# Shaping a minibinder for an Lrp/AsnC regulator

The target is an Lrp/AsnC family transcriptional regulator from Neokomagataea.

Target sequence: MSEKLDHIDREIVRILQKQGTPSQRELAERVGLSQNACWRRLHALRNQGVICRDTVRLDPKALGLELTVFVLVRTRHHAREWFETFRNVVMAIPNIVDFFRIAGEYDYLMKVVARDMKDFDRVYQQIIGRVELDAITSYMTMETFADNRDLPV

Starting binder sequence: SNNSPGVVAVFKQDGDGRFEVEIPPEFLKQLKENVPPETVERLKDLMRRANELQSHAIAIEFMELSLELGREIAAL

Structure prediction before any mutation:
Amino acid sequence: MSEKLDHIDREIVRILQKQGTPSQRELAERVGLSQNACWRRLHALRNQGVICRDTVRLDPKALGLELTVFVLVRTRHHAREWFETFRNVVMAIPNIVDFFRIAGEYDYLMKVVARDMKDFDRVYQQIIGRVELDAITSYMTMETFADNRDLPV
Amino acid sequence: SNNSPGVVAVFKQDGDGRFEVEIPPEFLKQLKENVPPETVERLKDLMRRANELQSHAIAIEFMELSLELGREIAAL
């Protein structure tokens, strides 16, 4: 029916991004709907893929993942076979939590979380040992002010 | 102002396997303002030796010290 979120849909997802799993009664009250009307909107949002899954947010520091590194990659290989190999390598490494193709001097950007420099080095060696790369530049972050903030709705 | 997000070390490696580590200029300024000069010189010495010797072990020492100093500055 509608391809756009209305004001009530937007308020629902704003609440869900901050609180995770309120009761349906609590959510309905906050957005001014009956429980059935709220349920129908949630069902539609899930069917549309706006709400993709229920998860929890973890603190990397509490897990001992105290190092974040941004890794920029340049390649002279632009064939599909090379990319599929590279993607498979990246997707097999759980420490690589974000992976982007970018425009400019570099071709790809990765965000790597690790326990320390030795752990990062292990991840780094897994990457360079399996694919040929033209240049790699790694930026060790000093401090994280914000990470994975709520999406604007 | 000395708690801004930043990079404390850059590790670059080319396709031939040669690498270079460096102290970002913005971080070097923070180091000179907040850390004893002998410690800054120690960090620079690790950088120079890692690059000249192509020693992965010394590069790790450099990056570990740079991270430690960056975290100390951020705590101010």
């Amino acid at each position: 029916m509608s391809e756009k979120l209305d004001h009530i849909d937007r308020e629902i997802v704003r609440i869900l991004q901050k609180q995770g799993t309120p009761s349906q009664r609590e959510l309905a009250e906050r957005v001014g709907l009956s429980q059935n009307a709220c349920w129908r909107r949630l069902h539609a949002l899930r069917n549309q893929g706006v709400i993709c899954r229920d998860t929890v947010r973890l603190d990397p520091k509490a897990l001992g993942l105290e190092l974040t590194v941004f890794v920029l990659v340049r390649t002279r290989h632009h064939a599909r076979e090379w990319f599929e190999t590279f993607r498979n390598v990246v997707m097999a490494i759980p420490n690589i939590v974000d992976f982007f193709r970018i425009a400019g001097e570099y071709d790809y950007l990765m965000k790597v979380v690790a326990r320390d420099m030795k752990d990062f080095d292990r991840v780094y060696q897994q990457i360079i040992g399996r694919v040929e790369l033209d240049a790699i530049t790694s930026y060790m972050t000093m401090e994280t002010f914000a990470d994975n903030r709520d999406l604007p709705v | 102002s000395n708690n801004s997000p930043g990079v404390v070390a850059v590790f670059k490696q080319d396709g031939d396997g040669r690498f270079e580590v460096e102290i970002p200029p913005e971080f070097l300024k923070q180091l000179k303002e907040n850390v004893p000069p002998e410690t800054v010189e120690r960090l620079k010495d690790l950088m120079r030796r890692a690059n000249e010797l192509q020693s992965h072990a010394i590069a790790i020492e450099f990056m570990e010290l740079s991270l430690e100093l960056g975290r100390e500055i951020a705590a101010l």

Every structure and binding effect described here is computed, not measured.

## Helix 3 and the far end of strand 1

Problem: Round 1 makes the replacement E64L in the starting binder's helix 3. What follows?

Solution: It is predicted to impair binding. E64 rests against target M117, but with leucine the binder cannot be placed reliably, so contacts offer no explanation. The start remains the working design.

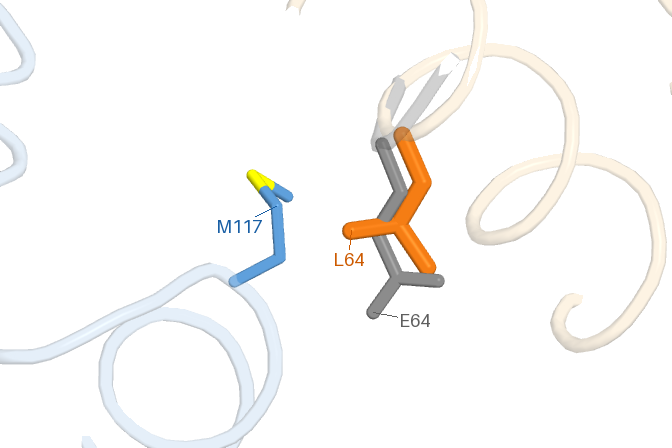
E64L beside target M117, with the old side chain gray, the new one orange and target residues blue. These views use one predicted model apiece and draw its polar contacts as dashes; the text counts only contacts that most of the models share.

Problem: How does K12Y/E64Y/A74I, spanning strand 1 and helix 3, fare in round 2?

Solution: Predicted binding is about the same, so none is kept. Binder position 12 trades target T137 for A135, and Y64 only grazes target M117. I74 packs against target M142 and E143, where alanine merely brushed E143. Gains and losses may cancel.

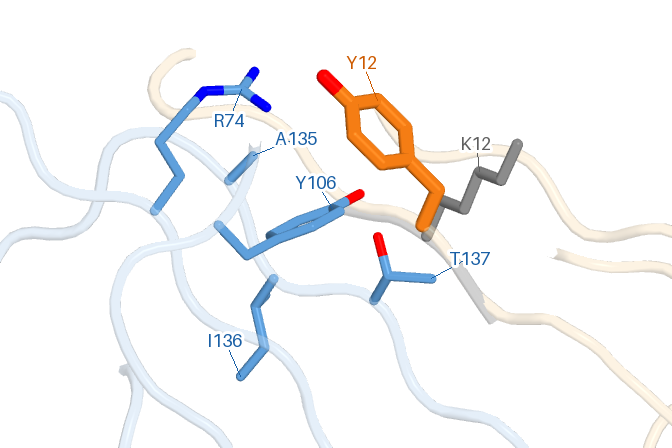
K12Y with target R74, Y106, A135, I136 and T137.

Problem: Round 3 puts G15W in the loop after strand 1. What is the effect?

Solution: Modelled binding hardly moves, and glycine stays. Tryptophan retains the backbone hydrogen bond with target D134 and adds packing there, but an aromatic ring probably gains little against a small, charged side chain.

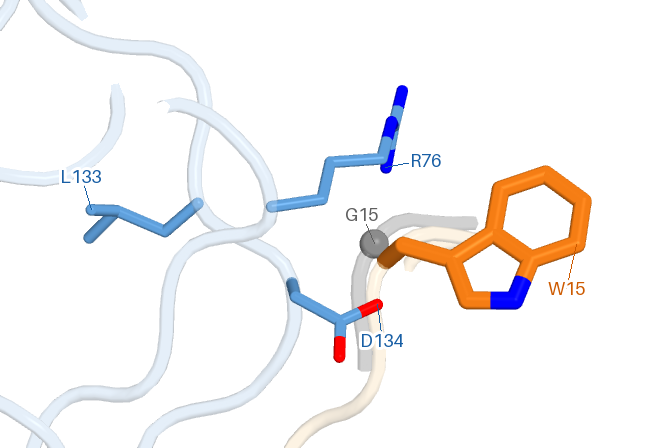
G15W with target R76, L133 and D134.

Problem: What does K12L do on strand 1 in round 4?

Solution: This replacement is predicted to impair binding and is dropped. K12 lies against target T137, while the variant has no dependable pose. Tyrosine was tolerated here alongside other replacements, so lost charge may not be the whole explanation.

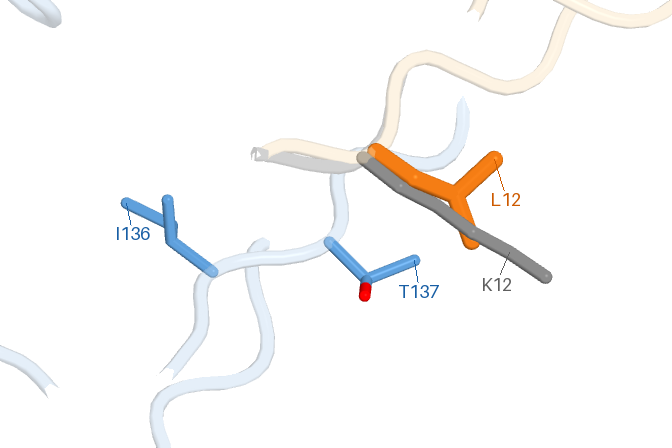
K12L with target I136 and T137.

## The middle of strand 1 and its neighbors

Problem: Round 5 tries V10Y, midway along strand 1. How does it compare?

Solution: The prediction is impaired binding, so valine stays. V10 packs against target Y139, and the variant's placement is uncertain. A compact, beta-branched side chain suits a strand and may fit here better than a large ring.

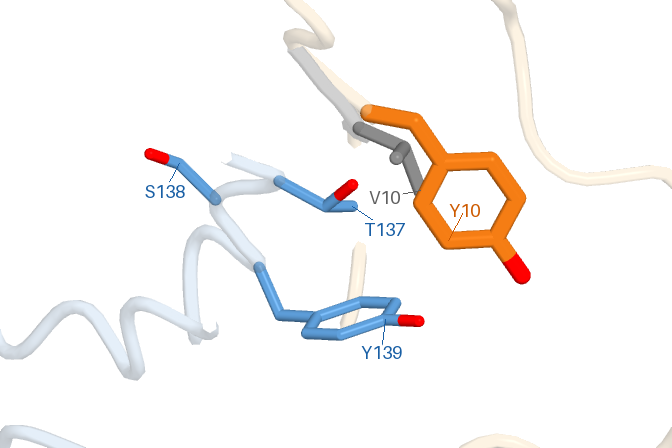
V10Y with target T137, S138 and Y139.

Problem: One position along, what comes of F11L in round 6?

Solution: F11L is predicted to improve binding and enters the working design. Leucine preserves the packing against target Y124 and the backbone hydrogen bond with target S138, and adds contact with target M140. Binder Q13 stops packing against Y124. The smaller, aliphatic side chain may settle more easily between the target's tyrosine and methionine.

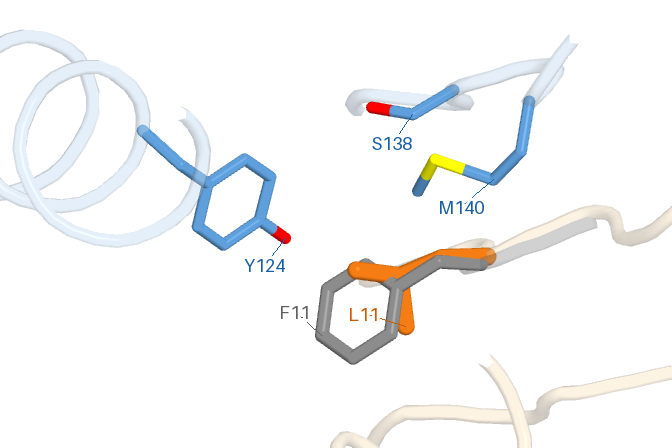
F11L with target Y124, S138 and M140.

Problem: Round 7 places M63K in helix 3. What happens?

Solution: Lysine is predicted to impair binding and is set aside. M63 sits against target M117 and M140, whereas no trustworthy arrangement emerges for K63. Burying a charge beside two methionines is plausibly costly.

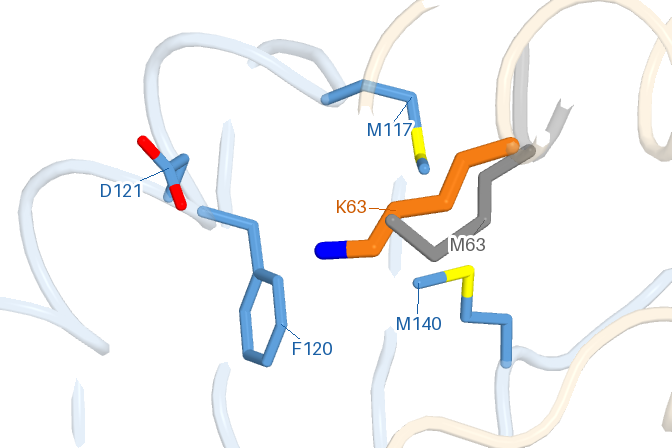
M63K with target M117, F120, D121 and M140.

Problem: What results from V7L/V8M/G15F, in strand 1 and its flanking loops, in round 8?

Solution: Together they are predicted to impair binding, and none carries forward. In the working design, V7 touches target Y139, V8 packs against target M140 and M142, and the backbones of V8 and G15 bond to target M140 and D134, respectively. The variant's pose is unresolved, and no single replacement can be blamed.

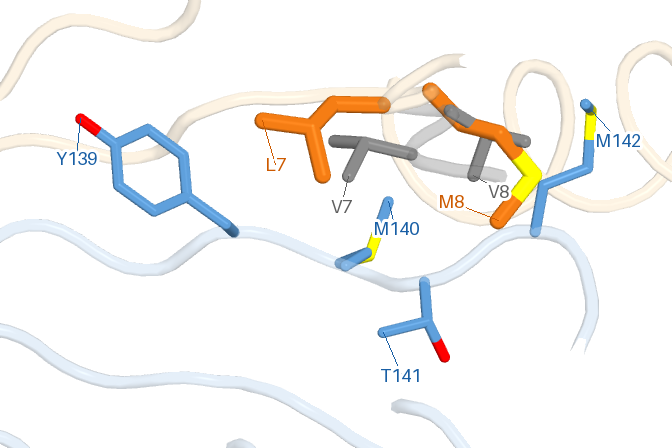
V8M and V7L with target Y139, M140, T141 and M142.

Problem: Round 9 brings H56W to helix 3. How does the design respond?

Solution: Binding is predicted to improve, and W56 joins the working design. Like histidine, tryptophan hydrogen-bonds to and packs against target D121, but it also reaches target Y124. The indole probably helps by offering more surface while retaining a ring NH donor.

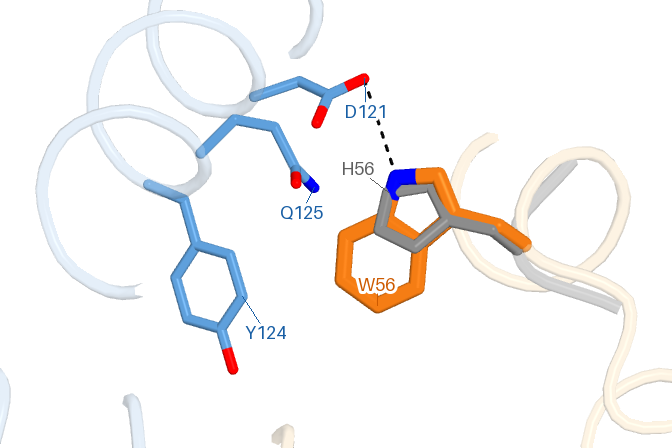
H56W with target D121, Y124 and Q125.

## Around target M140

Problem: How does V8H/A9L, on strand 1, perform in round 10?

Solution: The pair is predicted to impair binding severely and is discarded. Binder position 8 loses its backbone hydrogen bond with target M140 and its packing against M140 and M142, touching target Y139 instead. L9 keeps alanine's contacts with M140. Binder V7 leaves Y139, and binder F27 meets M142. These shifts suggest disturbed pairing between the binder and target strands.

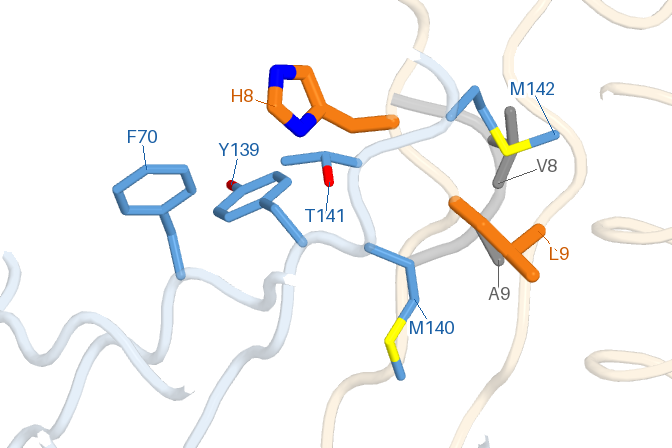
A9L and V8H with target F70, Y139, M140, T141 and M142.

Problem: Round 11 makes V8I/L11R on the same strand. What is the outcome?

Solution: Predicted binding is greatly impaired, so both are dropped. V8 and L11 supply backbone hydrogen bonds and together cover target Y124, M140 and M142; the variant cannot be positioned with confidence. Arginine may suit this nonpolar patch poorly, though its effect is not isolated.

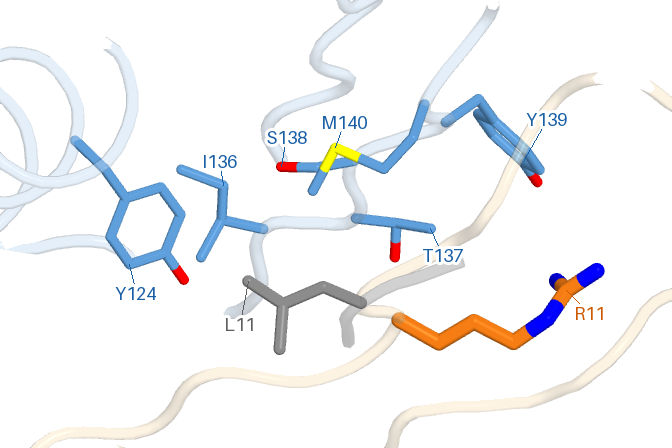
L11R, laid onto the earlier design's pose, with target Y124, I136, T137, S138, Y139 and M140.

Problem: In round 12, S4A/A9F/G70A alters the opening loop, strand 1 and helix 3. What follows?

Solution: The set is predicted to impair binding sharply and is not kept. Binder position 4 gives up a hydrogen bond to target E143 and packing against target F145. F9 keeps its target M140 contacts and adds target M117, while A70 packs against target M142, which glycine only skimmed. However, binder L11 and M63 both lose M140, so phenylalanine may be crowding them out.

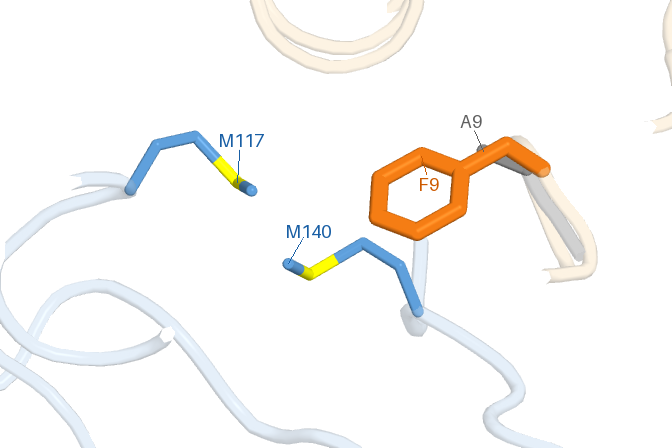
A9F with target M117 and M140.

Problem: What does R18N/L67V, in binder strand 2 and helix 3, do in round 13?

Solution: It is predicted to improve binding, and the working design takes both replacements. Binder position 18 has no lasting target contact before or after. Binder V67 still touches target L67 and M117 but exchanges target M142 for M140; binder I73 gains M142, and binder L11 loses M140. Repacking around valine is a plausible cause, although neither replacement is tested alone.

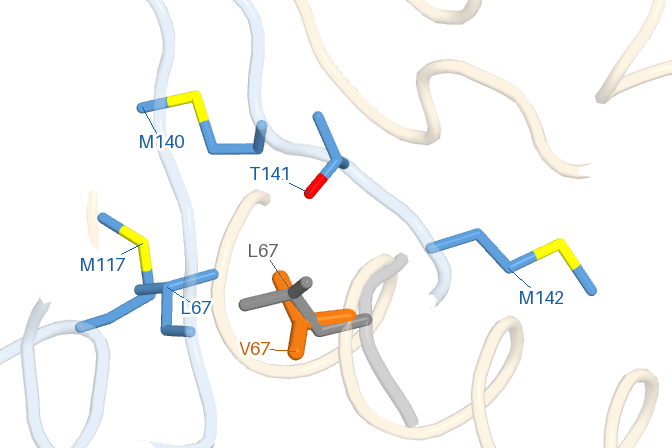
Binder L67V with target L67, M117, M140, T141 and M142.

## Helices 1 and 2, the opening loop and strand 1

Problem: Round 14 applies K44E/D45S to helix 2. How does it compare?

Solution: Computed binding is essentially unchanged, and the pair is left out. Neither position engages the target steadily in either design, which probably explains the indifference.

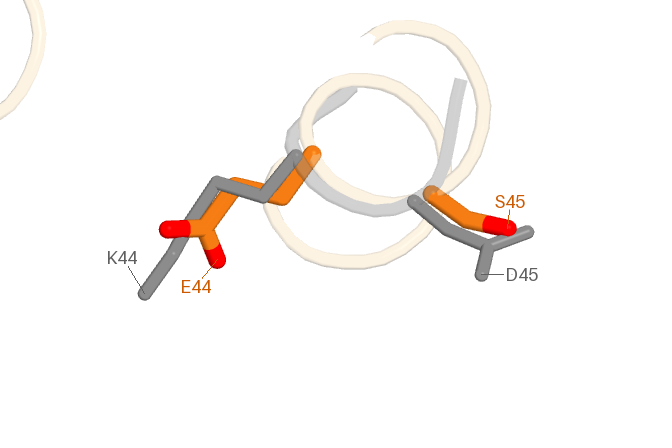
K44E and D45S, with no target residue near enough to draw.

Problem: What is the effect of V10L, on strand 1, in round 15?

Solution: Leucine is predicted to impair binding greatly, so valine remains. Both pack against target Y139, and binder L11 even regains target M140, so the contacts do not explain the loss. Taken with V10Y, it suggests a preference for valine's size or branching.

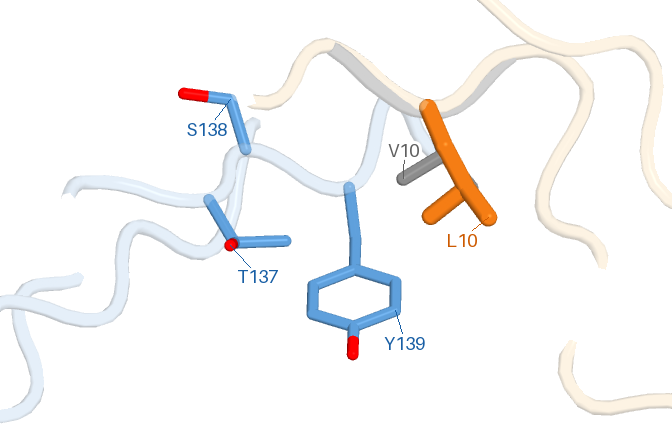
V10L with target T137, S138 and Y139.

Problem: Round 16 combines P25E/Q30L/K44E across helices 1 and 2. What happens?

Solution: The combination is predicted to improve binding, and all three enter the working design. L30 packs against target M142, which glutamine scarcely reached, while binder positions 25 and 44 still make no stable target contact. Nonpolar cover for the methionine may help, but the credit belongs to the set.

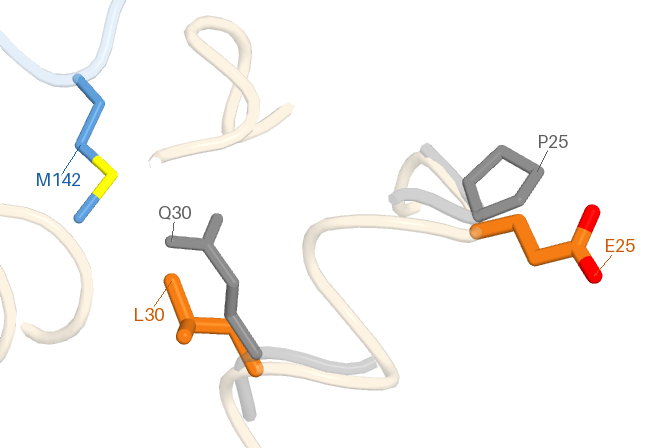
Q30L and P25E with target M142.

Problem: How does S4N, in the opening loop, fare in round 17?

Solution: It leaves predicted binding about level, and serine is retained. S4 now rests against target M142, whereas asparagine only brushes target E143. That loop contact seems to contribute little.

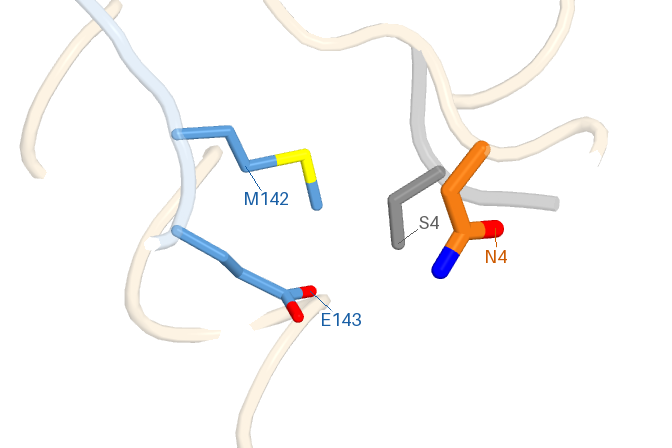
S4N with target M142 and E143.

Problem: Round 18 tries A9L alone on strand 1. What is the result?

Solution: It is predicted to impair binding, so alanine stays. Leucine keeps the backbone hydrogen bond and packing with target M140. Elsewhere, binder F27 gains target M142, and binder I60 picks up target M117 as binder V67 loses it. The extra bulk may shift helix 3 on the target.

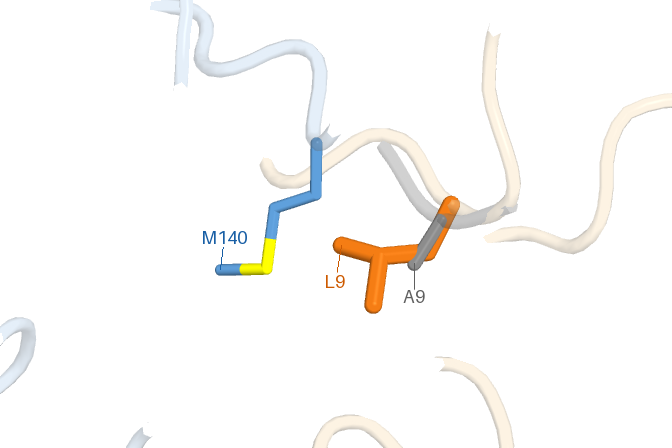
A9L with target M140.

## The whole interface

The best design is the working design from round 16, carrying F11L/R18N/P25E/Q30L/K44E/H56W/L67V. It is predicted to bind far better than the start, and its interface is modelled with confidence.

Final binder sequence: SNNSPGVVAVLKQDGDGNFEVEIPEEFLKLLKENVPPETVERLEDLMRRANELQSWAIAIEFMELSVELGREIAAL

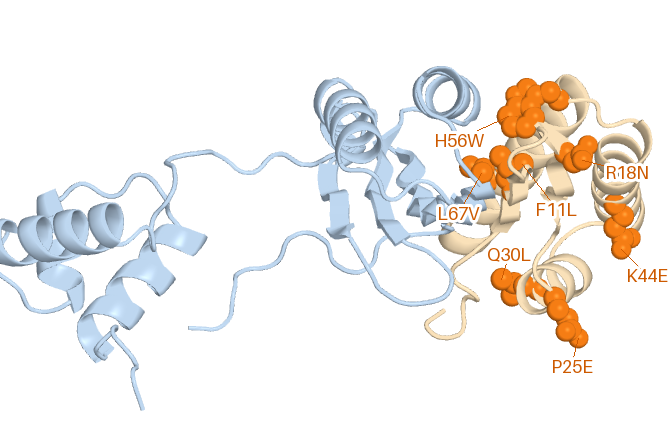
The final complex, with the target pale blue, the binder pale orange and side chains that differ from the start as orange spheres.

The predictions favor a binder that pairs a strand with the target's D134 to M142 stretch, through backbone hydrogen bonds from binder G6, V8, A9, L11, Q13 and G15. Along that strand they prefer modest nonpolar side chains: valine at 8 and 10, alanine at 9 and leucine at 11.

Beside the strand, they favor nonpolar cover for target M117, M140 and M142, supplied by binder M63, V67, L30 and I73. Binder position 56 does well with a broad ring that can hydrogen-bond to target D121 while touching target Y124. Binder Q13 and R71 add hydrogen bonds to target Y124 and the backbone of target E66, respectively.

The predictions disfavor extra bulk at binder positions 9 and 10, lysine at 63, and leucine at 12 or 64. Replacing V8 or putting arginine at 11 also looks risky, though both are seen only in combinations. Added packing appears most useful when it leaves the strand pairing and the fit around the target's methionines intact.